Q: What surface does the binder cover? The target is the ligand-binding domain of an AsnC/Lrp transcription regulator from Maritalea, and the binder is a nanobody.

Target sequence: MTCVFVQLRCKPGKTYEVADQIHEREIVSELYSTSGNFDLMMKIYIPEGEDVGMFINDNIVDIEGIERSLTTLTFKTF

Starting nanobody: QVQLQESGGGSVQAGGSLKLSCAASGRDASTYFLGWFRQAPGQDREFVATISRRGRTLYADSVKGRFTISRDNAKNTGYLQMNSLKPEDTAVYYCAALRKGLYPEDDKYPYWGQGTQVTVSS

A model of the two together, with the target as the first chain:
């Protein structure tokens, strides 16, 4: 399995609604609200053999209230 | 808040199959994510699989394609179907639970069963 981080920028006033939908989909390990250029930070484990981009598109980016996302791949845990 | 009891362990020849069960009891038992971990003597506890309340799954790479985690929410019971067993699968298997999150890390799970022994002979 692969660990990825996804940051989300949400439409004004939509952060809680987006977070609730993410939780309902049961796809994350951790979900945080954050300061800065993004509103949410989430940690996801993606099953081996799955396309990371398709997984994010199929499970995340169709949620109403998301303006943009940034996916960060990881390679090694220290 | 939730109590877990594993069953179904035993001895089997390599290439064989076993099905483990994890009975969850307590209020709101069906709302927990369930996980399976295993520990061989002298080794750290290793993640096997986890399943969300709605059936999303995550597997360790070493068991993917051979093991299947499932659950029956009406019975508050989780299952681990283990096929194509190898001697390396010999361990005590533990059921674990947490309220939310698909985690492979054992330190995220506050609730644990007592474990059931699985022995795979060459």
């Amino acid at each position: 399995m692969t660990c990825v981080f996804v940051q989300l920028r949400c439409k004004p006033g939509k952060t809680y609604e987006v977070a609730d939908q993410i939780h309902e989909r049961e796809i994350v390990s951790e979900l945080y609200s954050t300061s800065g250029n993004f509103d949410l930070m989430m940690k996801i484990y993606i099953p081996e053999g799955e396309d990371v981009g398709m997984f994010i598109n199929d499970n995340i980016v169709d949620i109403e209230g998301i303006e943009r996302s940034l996916t960060t791949l990881t390679f090694k845990t220290f | 808040q939730v109590q877990l009891q594993e069953s179904g362990g035993g001895s089997v020849q390599a290439g064989g199959s076993l099905k483990l069960s994890c009975a969850a009891s307590g209020r709101d038992a069906s709302t927990y994510f369930l996980g399976w971990f295993r520990q061989a003597p002298g080794q750290d506890r290793e993640f096997v699989a986890t399943i969300s309340r709605r059936g999303r799954t995550l597997y360790a790479d070493s068991v993917k394609g051979r093991f299947t985690i499932s659950r029956d929410n009406a019975k508050n019971t989780g299952y681990l179907q283990m096929n194509s067993l190898k001697p390396e699968d010999t361990a005590v298997y533990y059921c674990a639970a947490l309220r939310k999150g698909l985690y492979p890390e054992d330190d995220k799970y506050p609730y644990w069963g007592q474990g059931t022994q699985v022995t795979v002979s060459s």

A: It covers the target's stretch from H23 to E30, which runs from a helix through a loop into a strand, along with M1, Y45, P47 and E48. Numbering is sequential along each chain and follows no antibody scheme. All structures and binding effects here are computed, not measured. Each mutant is compared with the template, meaning the best design so far.

Q: Should I prioritize P104K when choosing which binders to make?

A: No, predicted binding falls sharply. The binder's P104, in CDR3, rests against target M1 and Y45, and the lysine mutant has no reliable docked position. A long, charged chain probably suits this largely nonpolar spot less than a compact ring.

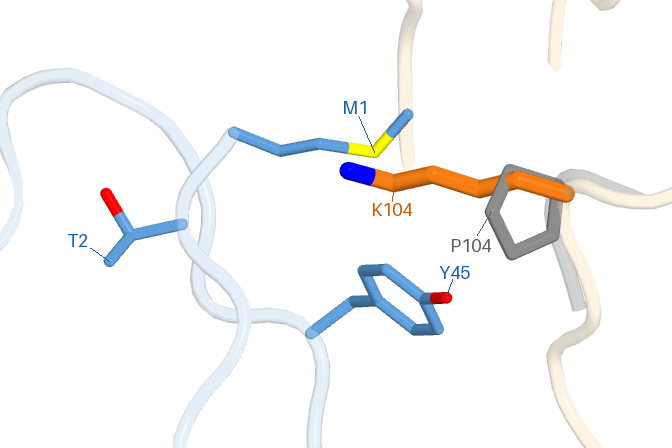
P104K overlaid on the template's pose near target M1, T2 and Y45, with the old side chain gray, the new one orange and target residues blue. These views use one predicted model apiece and draw its polar contacts as dashes; only those that persist from model to model count as bonds in the text.

Q: Is P104N harmful or helpful?

A: Very harmful, by prediction. Asparagine is smaller and uncharged, yet no convincing complex emerges. Proline's nonpolar contact with target M1 and Y45, or its restraint on the loop, may be what is missing.

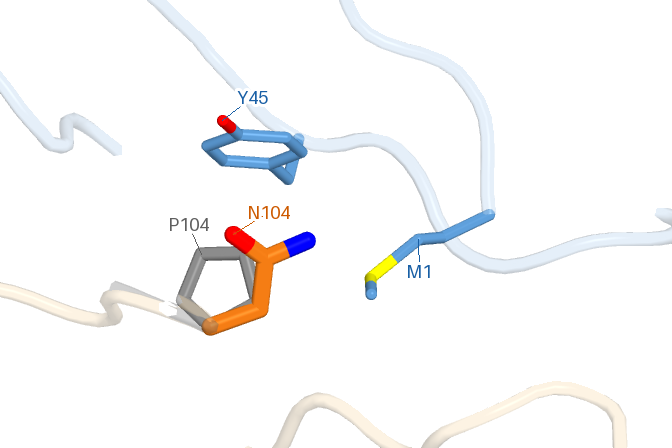
P104N overlaid on the template's pose, beside target M1 and Y45.

Q: With Y59I, would the binder hold the target more firmly?

A: Yes, more firmly in the model, and this mutant becomes the template. Both tyrosine and isoleucine at this CDR2 position only graze target M1, so the contacts leave the gain unexplained.

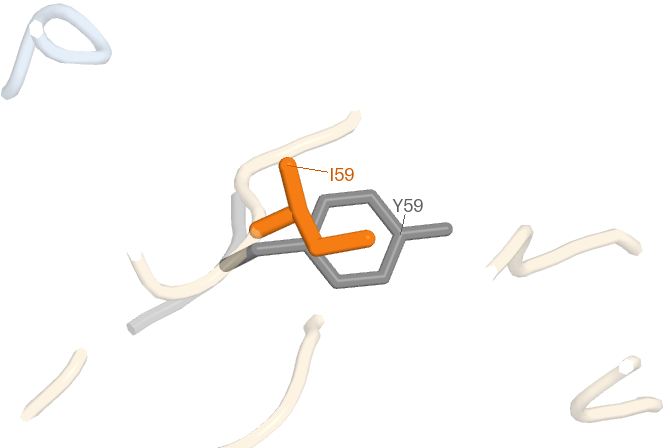
Y59I, with no target residue near enough to draw.

Q: Does Y103F deserve priority?

A: Not particularly; predicted binding is about unchanged, and the template stays. In CDR3, Y103 hydrogen-bonds to target E30 and the backbone of S29. Phenylalanine loses those bonds but still lies against both residues, suggesting that the hydroxyl adds little.

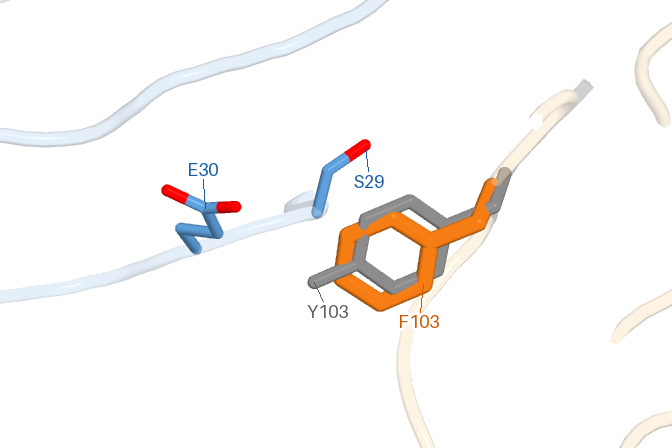
Y103F beside target S29 and E30.

Q: Does S52R help or hurt?

A: It hurts badly, according to the prediction. S52, in CDR2, sits against target E26 and hydrogen-bonds to it. Arginine could in principle pair with that glutamate, but the mutant finds no dependable fit, probably because the space suits something much smaller.

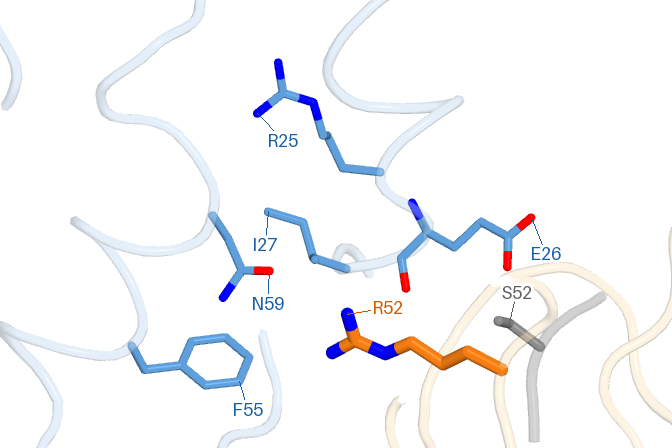
S52R among target R25, E26, I27, F55 and N59.

Q: Would F33K tighten the grip?

A: No, the predicted grip is far weaker. The ring of F33, in CDR1, leans on target E26, and with lysine the binder's placement becomes uncertain. An opposite charge seems a poor substitute for that packing.

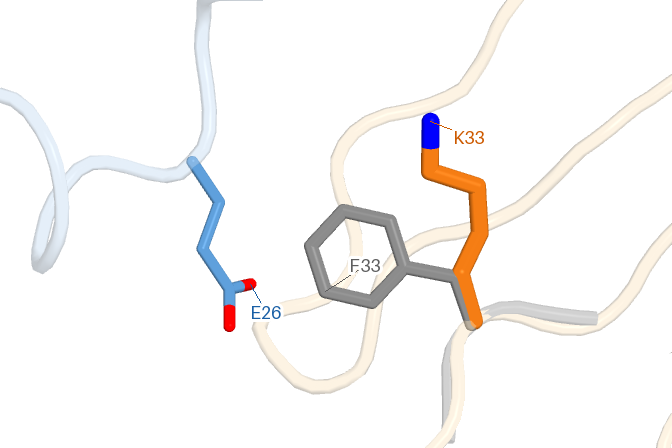
F33K overlaid on the template's pose, beside target E26.

Q: Should K100Y go on my shortlist?

A: Yes, predicted binding rises, and this is the new template. K100, in CDR3, merely brushes target H23. Tyrosine hydrogen-bonds to the H23 backbone and packs against H23, E26 and V28. That broader contact apparently outweighs losses elsewhere: binder F47 and P104 leave target M1, and binder K64 loses its bond to the target's E48 backbone.

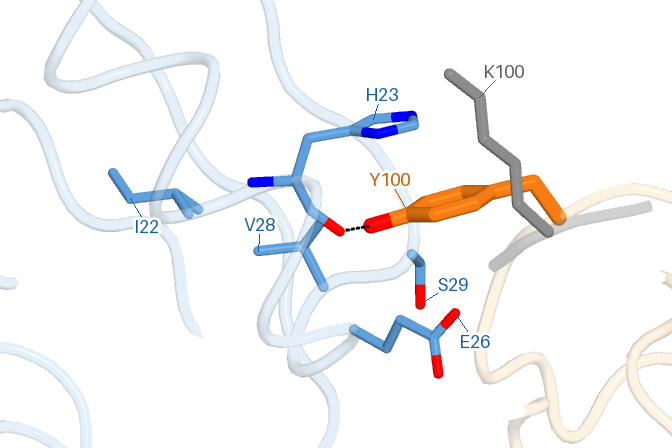
K100Y with target I22, H23, E26, V28 and S29.

Q: Is F33H helpful or harmful?

A: Strongly harmful, the model says. Histidine keeps a ring at the position facing target E26, but gives no trustworthy complex. Taken with lysine, this suggests a need for phenylalanine's broad, nonpolar face.

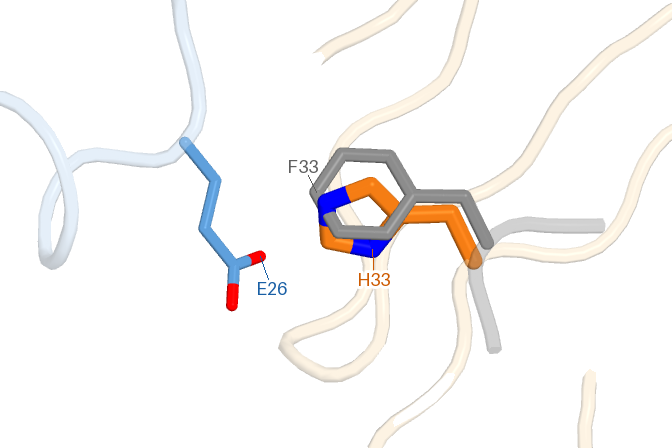
F33H beside target E26.

Q: Would the binder hold on better with L58Y?

A: No, it is expected to hold far less firmly. L58, in CDR2, nestles against target M1, Y45 and P47. The tyrosine mutant has no clear binding arrangement, perhaps because its long, rigid ring fits that patch poorly.

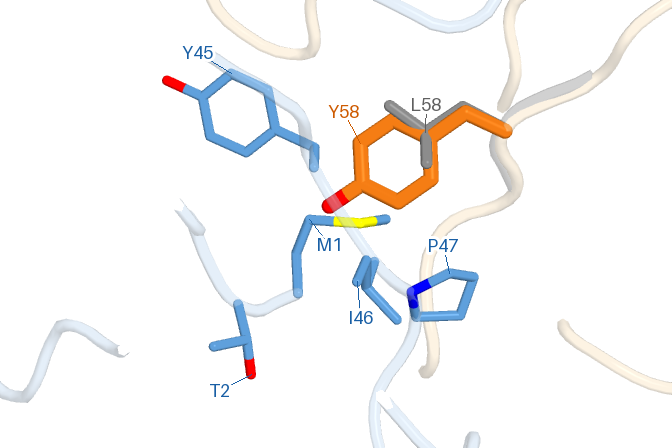
L58Y overlaid on the template's pose, near target M1, Y45 and P47.

Q: Is L102E one to prioritize?

A: No, computed binding drops steeply. L102, in CDR3, lies against target I27 while its backbone hydrogen-bonds to S29. Glutamate leaves the docking unresolved; a charge beside isoleucine, on an already acidic stretch, is plausibly costly.

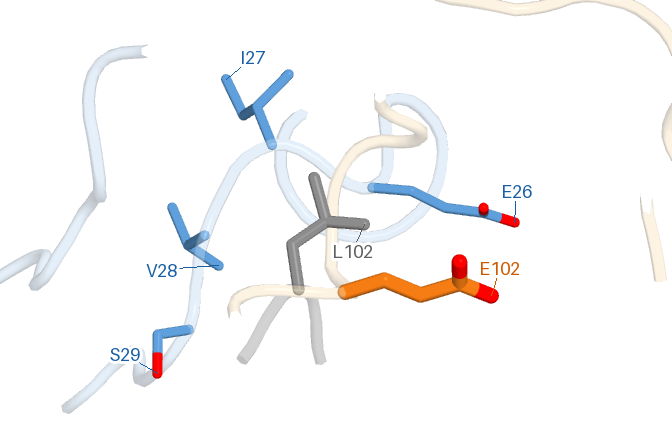
L102E with target E26, I27, V28 and S29.

Q: Does L58F do harm or good?

A: Considerable harm, as predicted. Phenylalanine is nonpolar like the leucine that meets target M1, Y45 and P47, yet no reliable complex forms in the model. Tyrosine's hydroxyl is therefore unlikely to be the whole problem, and size or shape probably matters.

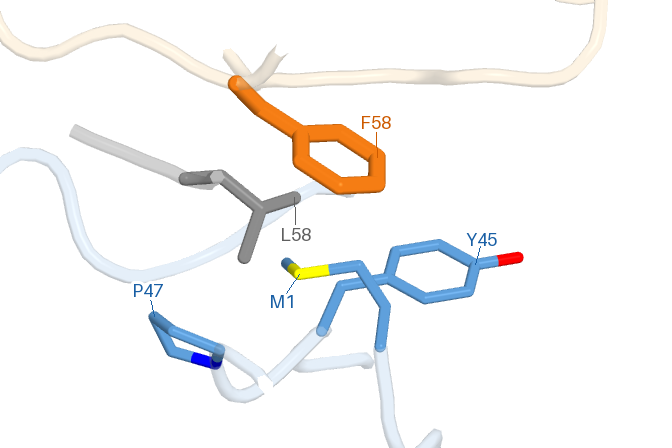
L58F beside target M1, Y45 and P47.

Q: Would G101K give a firmer hold?

A: No, a much looser one is predicted. G101, in CDR3, only skims target V28 and S29, but the lysine mutant cannot be placed with confidence. There may be no room for a long side chain, or the loop may need glycine's backbone freedom.

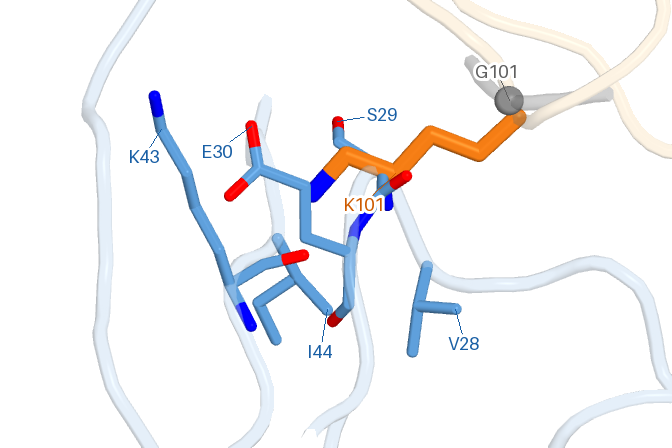
G101K overlaid on the template's pose, near target V28, S29, E30, K43 and I44.

Q: Should I prioritize Y100M?

A: No, predicted binding falls. Methionine hardly reaches target H23, giving up tyrosine's hydrogen bond and packing. The contacts that vanished with K100Y return, while binder D61 loses a bond to the target's E48 backbone and binder K64 a salt bridge to target E50. With both lysine and methionine behind tyrosine, its ring and hydroxyl look valuable.

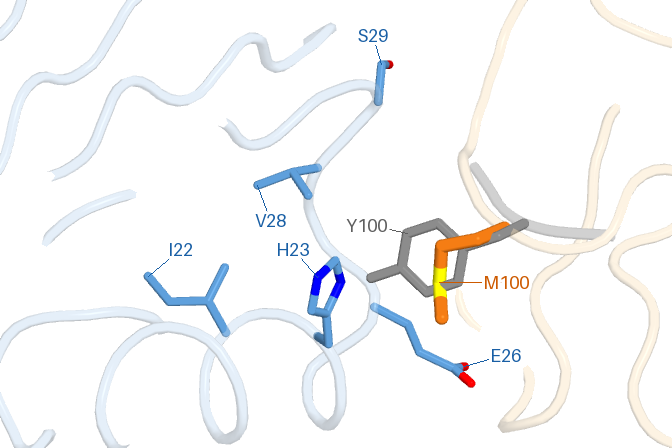
Y100M with target I22, H23, E26, V28 and S29.

Q: Is R99K harmful or helpful?

A: Helpful, in the prediction, so it joins the template. Neither residue at this CDR3 position touches the target consistently, and binder K64 loses its salt bridge to target E50. The contacts do not account for the improvement.

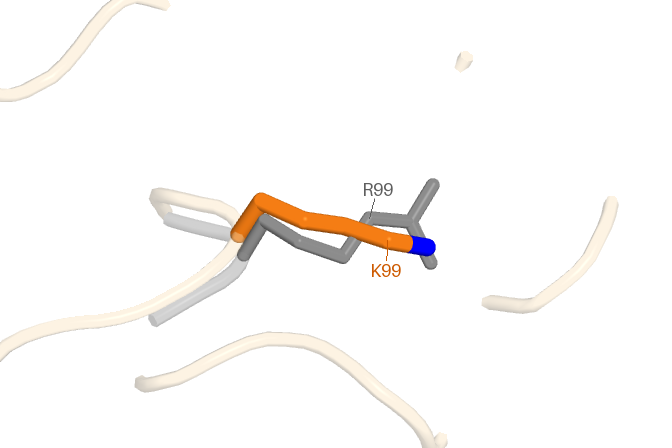
R99K, with no target residue close enough to show.

Q: Would the binder grip more firmly with E105S?

A: No, about as firmly as before in the model, and the template keeps glutamate. E105, in CDR3, touches and hydrogen-bonds to target Y45, whereas serine makes no lasting contact. Binder Y103 gains contact with Y45, perhaps compensating, though it and binder L102 lose hydrogen bonds to target S29.

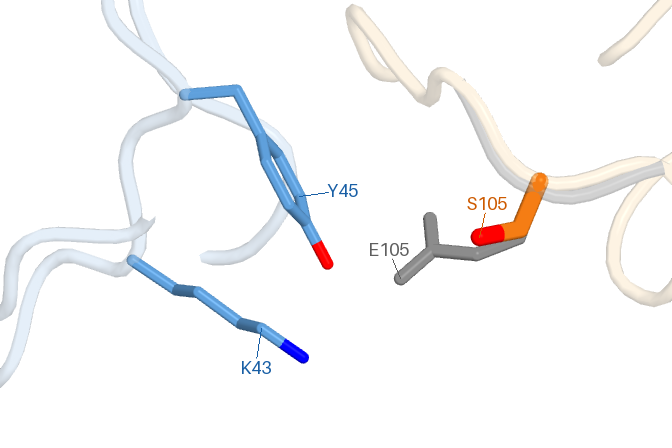
E105S near target K43 and Y45.

Q: Is L58N worth making?

A: No, predicted binding falls a long way. Leucine here packs against target M1 and Y45, and asparagine, similar in size but polar, yields no credible pose. Alongside the aromatic mutants, this suggests that the patch needs both leucine's shape and its nonpolar character.

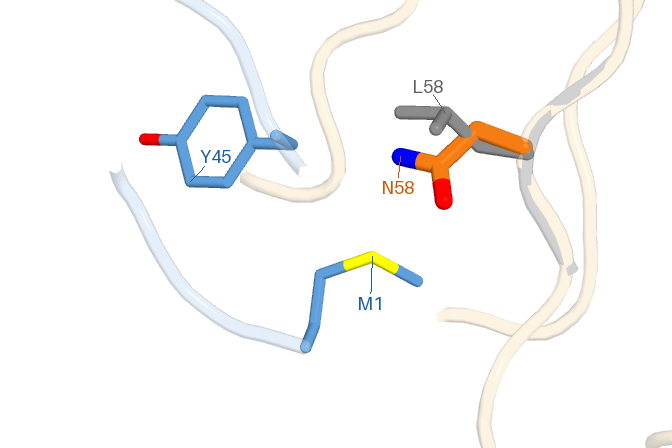
L58N overlaid on the template's pose, beside target M1 and Y45.

Q: Does P104A help or harm?

A: The predicted harm is large. Proline now touches only target Y45, yet even small, nonpolar alanine leaves the binding mode uncertain. Since lysine and asparagine fare similarly, the proline ring itself probably matters, for packing or for shaping CDR3.

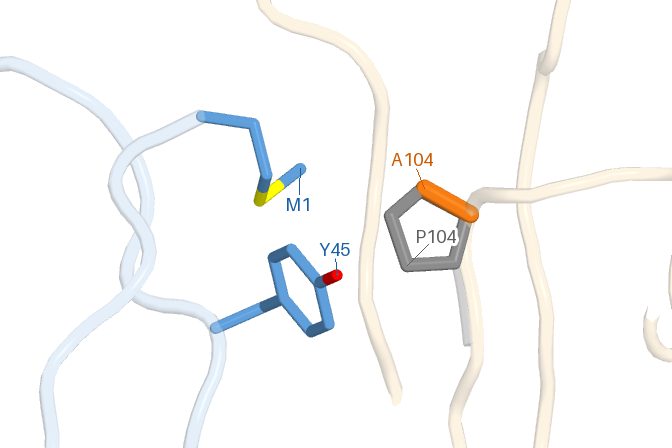
P104A overlaid on the template's pose, near target M1 and Y45.

Q: With Y103D, would the hold be firmer?

A: Yes, firmer by prediction, and the mutation is kept. Tyrosine packs against and hydrogen-bonds to target S29 and E30. Aspartate hydrogen-bonds to S29 and packs against S29 and Y45, although it sits near the like charge of E30. Binder K108 gains a salt bridge to E30, while binder L102 loses its bond to S29 and binder E105 lets go of Y45. The shorter side chain may give K108 access to E30, which phenylalanine's ring would not, but so many shifts make the cause uncertain.

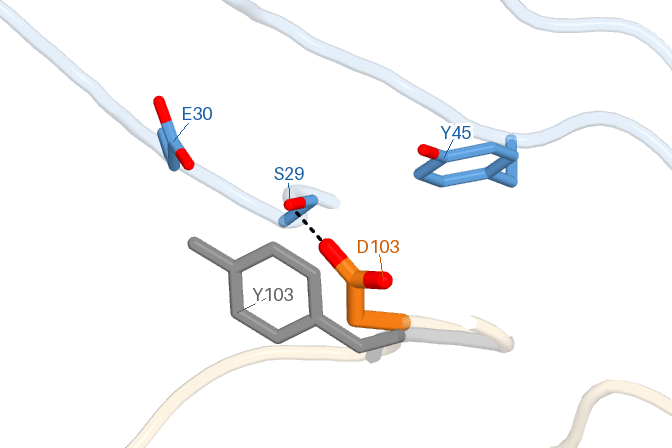
Y103D with target S29, E30 and Y45.

Q: Which design is best overall?

A: The one carrying Y59I/R99K/K100Y/Y103D. It is predicted to bind far better than the start, with a confidently modelled interface.

Final nanobody: QVQLQESGGGSVQAGGSLKLSCAASGRDASTYFLGWFRQAPGQDREFVATISRRGRTLIADSVKGRFTISRDNAKNTGYLQMNSLKPEDTAVYYCAALKYGLDPEDDKYPYWGQGTQVTVSS

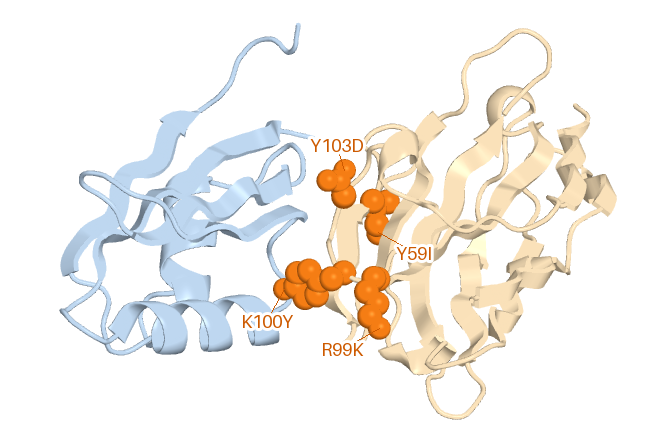
The whole final complex, with the target pale blue, the binder pale orange and side chains that differ from the start as orange spheres.

Q: What does this target want from a binder?

A: The predictions favor a close fit around target E26: nonpolar F33, small hydrogen-bonding S52, and R53 forming a salt bridge. Binder R54 also pairs with target E24, and binder R56 bonds to target R25 and N59, though none of these arginines is tested by mutation.

On the nonpolar surfaces, they favor leucine at binder position 58 against target M1, Y45 and P47, leucine at 102 against target I27, and proline at 104 against target Y45. They also favor glycine at 101, tyrosine at 100 reaching target H23 and V28, and aspartate at 103 beside target S29, with binder K108 meeting target E30. Isoleucine at 59 and lysine at 99 are preferred without a clear contact explanation, and 105 tolerates serine.

They argue against long side chains at 52 or 101, polar replacements at 33, aromatic or polar ones at 58, an acid at 102, and replacing P104. Although the surface is acidic, adding positive charge where the binder already fits closely is predicted to weaken binding.